# Variants of a helical minibinder against a DUF1840 domain-containing protein

The starting design is a 71-residue minibinder that lays two helices and a loop against a DUF1840 domain-containing protein from Betaproteobacteria. All structures and binding effects here are computed rather than measured, and may be mistaken.

Target sequence: MLYKFKSRAAADLIMLEPQGRQILQIIGKTPGANGIVTAAQIPGAIAALEAAVLASEAQPPVAEGQEDEDEQGGGVEAVRLRQRAAPFIEMLRKSAAEEADVVWGV

Starting binder sequence: SDFENFARRAIKEVSEEALEHGLSEDGIRYIVRILVRNFYKLSGVSDRTIERIVDMLVRIIVRIVRIIRNQ

The predicted pose of the binder on its target:
């Protein structure tokens, strides 16, 4: 299942299911078929994403520094949260600048 | 690798989307281009390289969709 995020202030953003679910969980939304981040909620959503990225990068020895030596399925994808979150943060910033909502499933 | 995991998941999810909603090759390419551009965001990878990757994934997905539709 693909997530399709829309805002009048930004181009459509399509994500694969694991990335979309992770992003929505970080910002405190229920991963599901539809929903909204209102313009009023965007500053909090950006703060949550940036905090999660910083926490991910600060994790002790099992974190991002060791993924190259272990070929464990699934685990490598979690290490690059900053890169995966960047397109969504950009959409949120453009949306906040125009007081636009971000929606999916509609 | 990160790319191999991305590509495998993209092929699966876009093929499923295409079969469910009857997407044309142009519809498949539209989705794949967004996914690939975002995968390489902040990476410095050229637009030419991105389009080569898009073309490769679209060909695979279109082939899978055609095989399944003929069953």
């Amino acid at each position: 299942m693909l997530y399709k995020f829309k805002s009048r202030a930004a181009a459509d953003l399509i994500m694969l299911e694991p990335q979309g679910r992770q992003i929505l969980q970080i910002i405190g939304k229920t991963p599901g078929a539809n929903g909204i981040v209102t313009a009023a909620q965007i500053p909090g959503a950006i703060a949550a994403l940036e905090a999660a990225v910083l926490a991910s990068e600060a994790q002790p020895p099992v974190a991002e520094g060791q993924e190259d030596e272990d070929e464990q399925g699934g685990g490598v994808e979690a290490v690059r949260l900053r890169q995966r979150a960047a397109p969504f943060i950009e959409m949120l910033r453009k949306s906040a600048a125009e007081e636009a909502d971000v929606v999916w499933g509609v | 690798s990160d790319f191999e995991n991305f590509a495998r998941r993209a092929i699966k999810e876009v093929s499923e989307e295409a079969l469910e909603h009857g997407l044309s090759e142009d519809g498949i390419r539209y989705i794949v281009r967004i996914l690939v551009r975002n995968f390489y965001k902040l990476s410095g990878v050229s637009d030419r390289t991105i389009e080569r990757i898009v073309d490769m994934l679209v060909r695979i997905i279109v082939r899978i969709v055609r095989i399944i539709r003929n069953q």

The binder's first helix gathers F6, R9, A10 and E13 around target L16, with salt bridges from binder D2 to target R80 and from binder E17 to target K4. Its second helix sets I31, I34 and L35 on target I14, in a strand. Further along, binder N38, K41 and L42 meet the target helix that carries A86 and P87.

## E to L at position 13, N to M at position 38

This pair of replacements is predicted to impair binding severely. Binder E13 hydrogen-bonds to the backbone of target E17, and binder N38 rests on target P87. A leucine side chain cannot make that bond, but the mutant has no reliable pose, and either change could be responsible.

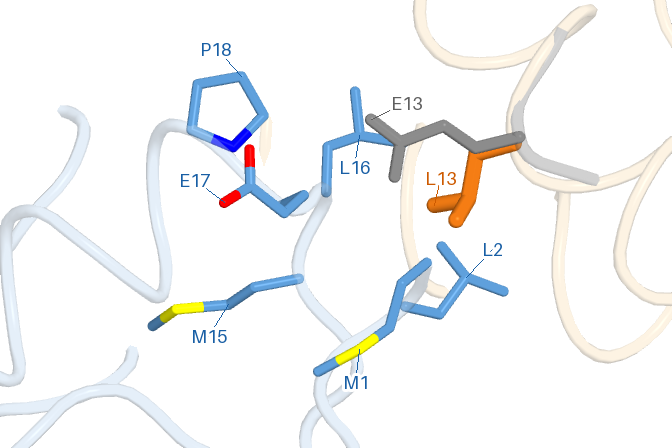
E to L at position 13 is overlaid on the earlier pose, old side chain gray and new orange, with target residues including L2, L16 and E17 in blue. Only one of the repeated predictions is pictured each time, with dashes for its possible hydrogen bonds; the discussion ignores those that don't recur across predictions.

## E to M at position 17

Predicted binding is far weaker with methionine. Binder E17 lies against target L2 while pairing with target K4, and the mutant cannot be placed with confidence. Methionine offers similar length without the charge, so the salt bridge probably matters.

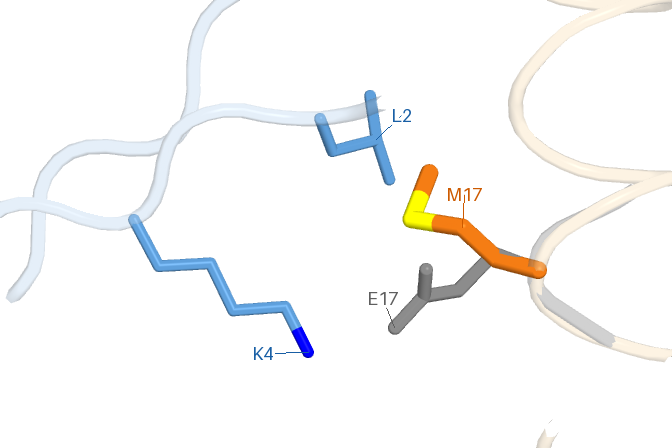
E to M at position 17 is superimposed on the earlier pose beside target L2 and K4.

## K to Y at position 41

This mutant is far superior by the score and becomes the current lead. The loop lysine touched target P87 and formed a salt bridge with target E90. Tyrosine covers both A86 and P87 and hydrogen-bonds to E90, so a ring with a polar tip seems well matched to this helix. Elsewhere, binder Y30 gains a hydrogen bond to target D12, and binder I34 and N38 reach target L13.

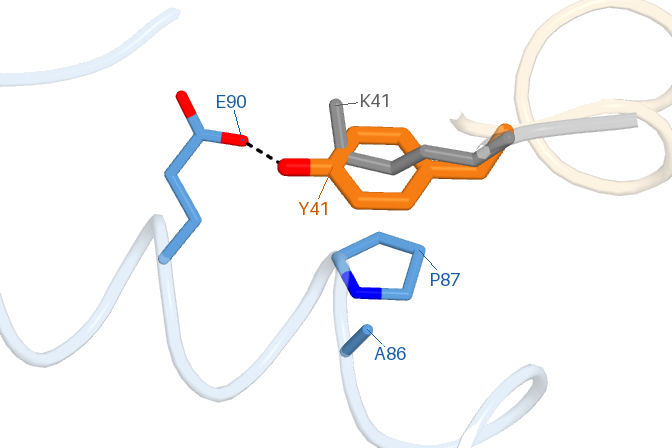
K to Y at position 41 is shown with target A86, P87 and E90.

## A to N at position 10, I to L at position 31

Together these make predicted binding much weaker than the current lead's. Binder A10 sat on target L16, and binder I31 on target L2 and I14; the new residues only graze those partners. The bond to target D12 also goes, despite new contacts elsewhere. Polarity at 10 or altered branching at 31 could each spoil the fit.

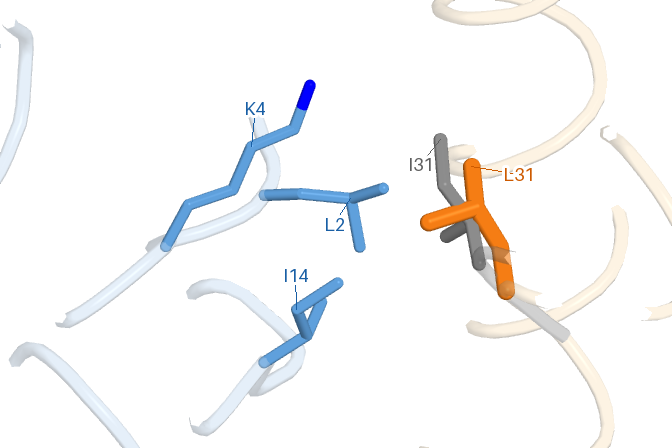
I to L at position 31 appears with target L2, K4 and I14.

## R to K at position 9, N to F at position 38

The double mutant is far inferior by the score. Lysine keeps the arginine's contact with target P18 but loses target L16. Phenylalanine retains target L13 and P87 and adds M15, Q19 and R84. A wider footprint is evidently no guarantee of a gain, though the two effects cannot be separated.

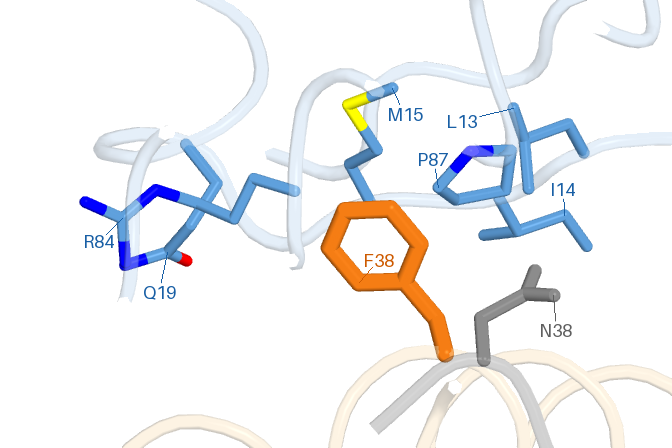
N to F at position 38 is shown among target L13, M15, Q19, R84 and P87.

## L to W at position 35

Tryptophan is predicted to impair binding greatly. Binder L35 nestles against target I14, M15 and L16, in the middle of the interface. The mutant's placement is uncertain, plausibly because the indole is too large for that space.

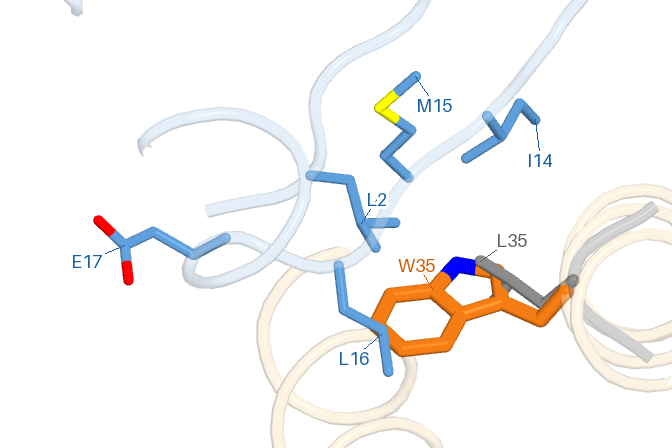
W in place of L at position 35 is laid onto the earlier pose by target I14, M15 and L16.

## Y to I at position 30

Predicted binding is much weaker. Isoleucine cannot reproduce the tyrosine's hydrogen bond to target D12 and finds no stable partner. Nearby binder residues also lose target L2 and L13, suggesting that the tyrosine helps seat the second helix.

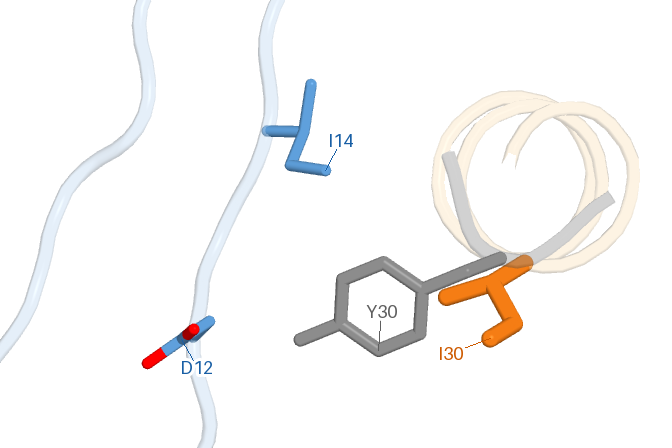
Y to I at position 30 appears beside target D12 and I14.

## F to S at position 39

Serine is far inferior by the score. The backbone hydrogen bond between binder F39 and target Q83 disappears. Since serine has the same backbone, the effect is probably indirect, with the ring supporting the end of the binder's second helix.

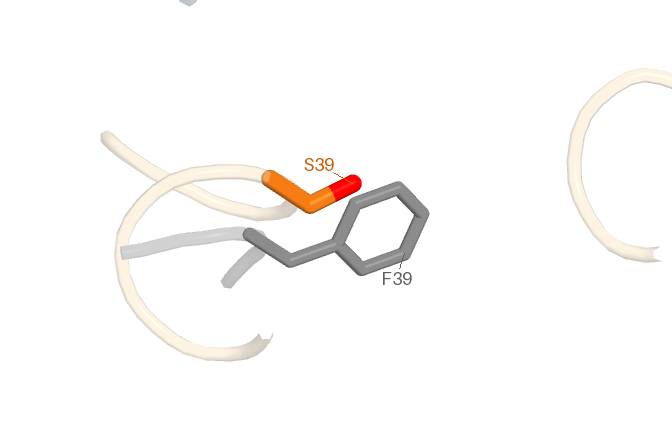
F to S at position 39 is shown with no target residue near enough to draw.

## L to E at position 35, N to A at position 38

These replacements are predicted to impair binding heavily, and no trustworthy pose emerges. Binder L35 lay on target I14, M15 and L16, and binder N38 on target L13 and P87. Burying a carboxylate on that first, hydrophobic patch is the likelier problem, though alanine may contribute.

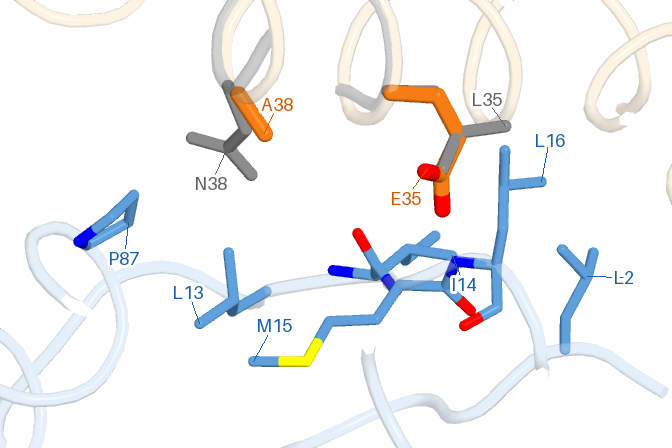
L to E at position 35 and N to A at position 38 are overlaid on the earlier pose near target I14, M15, L16 and P87.

## F to P at position 6

With proline, predicted binding is far weaker. The phenyl ring leaned on target L16, which proline hardly reaches, and binder Y30 loses its bond to target D12. Proline also lacks an amide hydrogen and may distort the first helix.

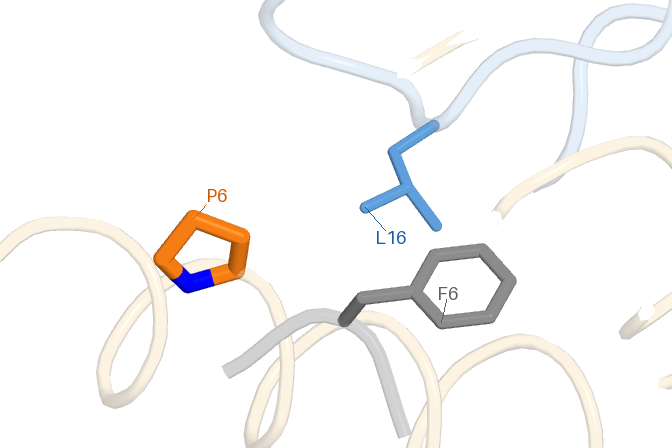
F to P at position 6 is shown next to target L16.

## E to D at position 17, S to D at position 43

This mutant is superior by the score and takes over as the current lead, retaining Y41. Binder D17 keeps both target L2 and the salt bridge to target K4. Binder D43 hydrogen-bonds to target Q83, where serine had no lasting contact, and binder V14 now meets target L2, although binder N38 leaves target L13. Either aspartate could account for the gain.

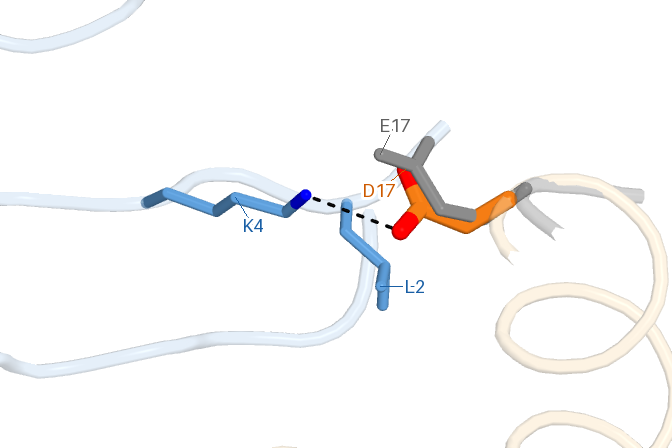
E to D at position 17 appears with target L2 and K4.

## N to L at position 38

Leucine is predicted to impair binding relative to the new lead. It keeps target P87 and adds target M15, but binder Y41 loses its hydrogen bond to target E90. Hydrophobic bulk here may unsettle the neighbouring loop.

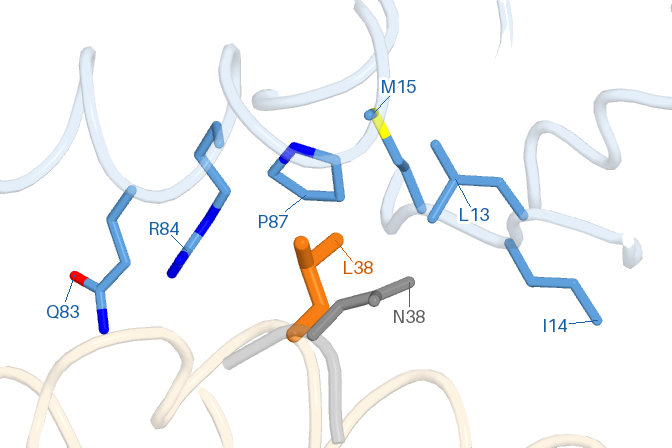
N to L at position 38 is shown among target M15, Q83, R84 and P87.

## E to L at position 16

Predicted binding is essentially unchanged, and the current lead stays. Neither side chain makes a persistent contact with the target from this position on the first helix, which probably explains the indifference.

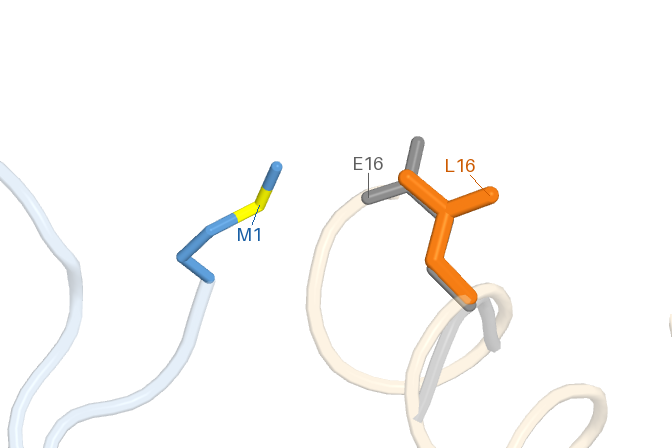
E to L at position 16 is drawn with target M1.

## R to Q at position 9

Glutamine is about level by the score and is not carried forward. It touches target L16 and P18 as arginine does, while binder E13 picks up target M1. The positive charge therefore seems dispensable.

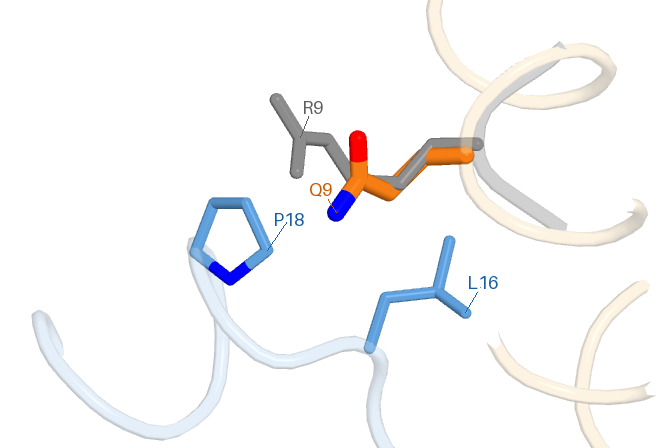
R to Q at position 9 appears against target L16 and P18.

## E to K at position 13, H to N at position 21

Predicted binding is far weaker for this pair. Lysine stays on target L2 and L16 but loses target E17, including the backbone hydrogen bond. Binder A10, V14 and I31 shed contacts too. Position 21 only brushes target K4 either way, so suspicion falls on the charge reversal, although it is not tested alone.

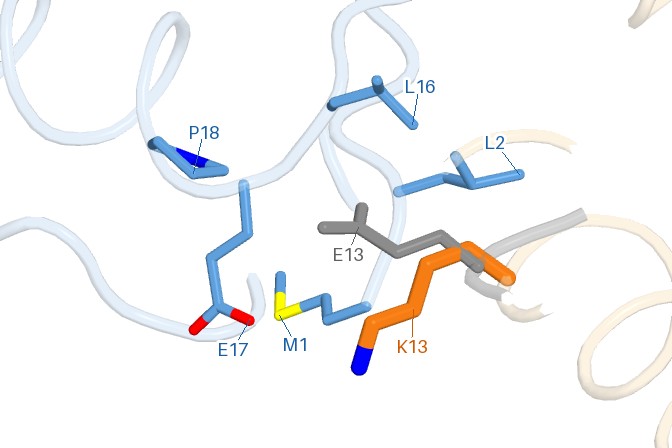
E to K at position 13 is shown with target L2, L16, E17 and P18.

## I to Y at position 34

This mutant is inferior by the score. Tyrosine preserves the contacts with target L13 and I14 and adds a hydrogen bond to the I14 backbone. However, binder V14, Y30 and N38 lose target L2, D12 and P87 respectively, as though accommodating the ring shifts the binder.

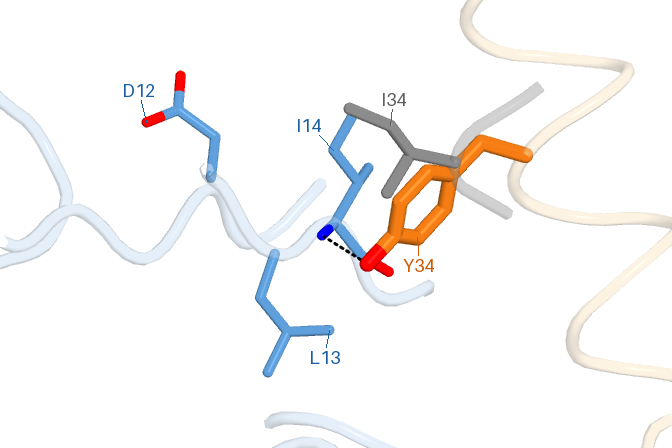
I to Y at position 34 appears alongside target D12, L13 and I14.

## D to E at position 2, D to S at position 43

Predicted binding is about the same, so the current lead is kept. The salt bridge from position 2 to target R80 and the hydrogen bond from position 43 to target Q83 both fade to glancing contacts. Neither looks essential, which hints, without proof, that binder D17 supplied the earlier gain.

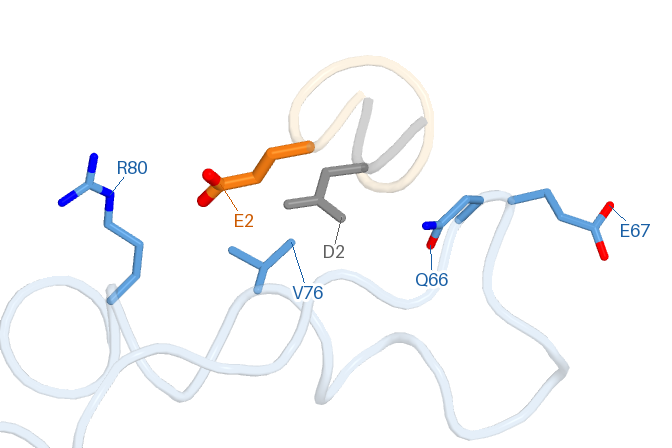
D to E at position 2 is shown near target Q66, E67, V76 and R80.

## N to H at position 5, L to F at position 35

The combination is far inferior by the score, and its binding mode is unresolved. Binder N5 scarcely met target E69, whereas binder L35 sat against target I14, M15 and L16. An oversized ring at 35 would fit the tryptophan result, though histidine cannot be excluded.

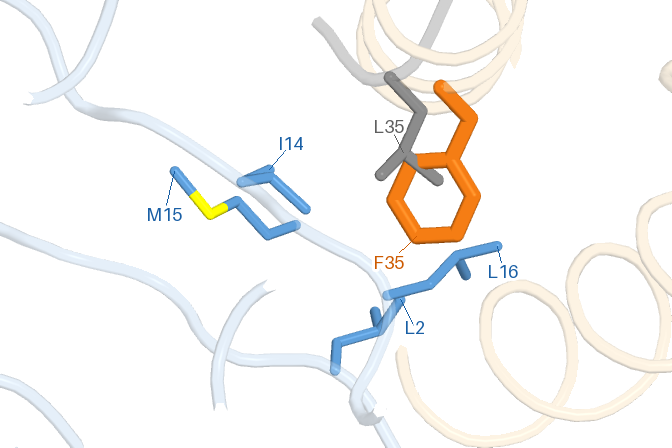
L to F at position 35 is superimposed on the earlier pose with target L2, I14, M15 and L16.

## R to Q at position 9, N to G at position 38

These replacements leave predicted binding much as it was and are not adopted. Glutamine again holds target L16 and P18, while glycine gives up the asparagine's contact with target P87. Position 38 appears to tolerate losing its side chain better than gaining hydrophobic bulk.

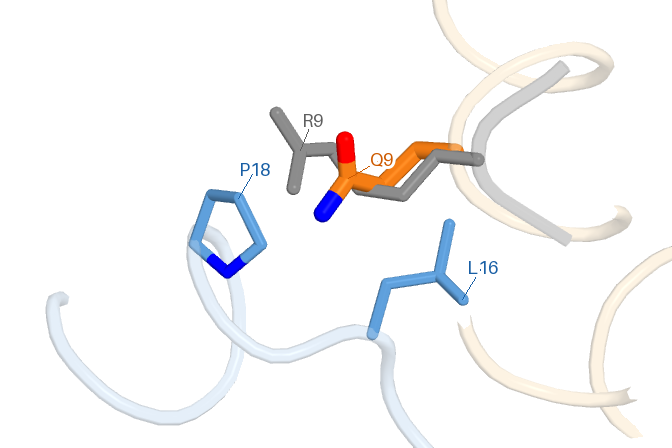
R to Q at position 9 is drawn beside target L16 and P18.

## The final design and what the target wants

The best design of the series carries K to Y at position 41, E to D at position 17 and S to D at position 43. It is far superior to the start by the score, and its interface is predicted with confidence.

Final binder sequence: SDFENFARRAIKEVSEDALEHGLSEDGIRYIVRILVRNFYYLDGVSDRTIERIVDMLVRIIVRIVRIIRNQ

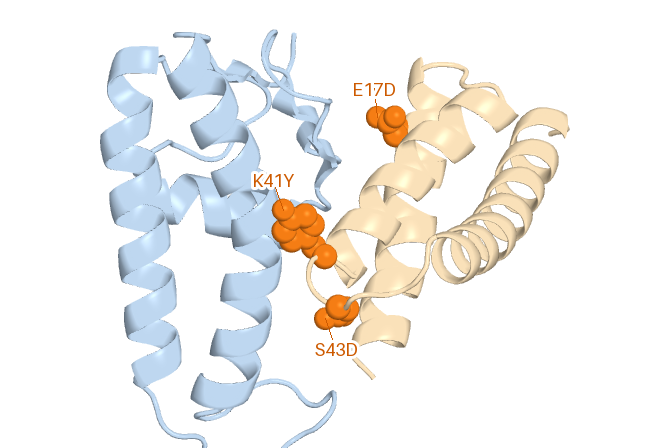
The final complex has the target in pale blue and the binder in pale orange, with side chains that differ from the start as orange spheres.

The predictions favor a closely fitted hydrophobic centre over target L2 and L13 to L16, built from binder F6, A10, I31, I34 and L35. Around it they favor specific polar partners: glutamate at 13 for the backbone of target E17, an acid at 17 for target K4, and tyrosine at 30 for target D12. Against the target helix, tyrosine at 41 gives the clearest gain, and phenylalanine at 39 is worth keeping. Binder positions 2, 9, 16 and 43 appear more forgiving.

The predictions argue against proline at 6, removing the acid at 17, tyrosine at 34 and hydrophobic bulk at 38. Partly on the evidence of paired replacements, they also discourage aromatic or acidic residues at 35 and losing the glutamate at 13. An added contact seems to be worth little when it displaces existing ones.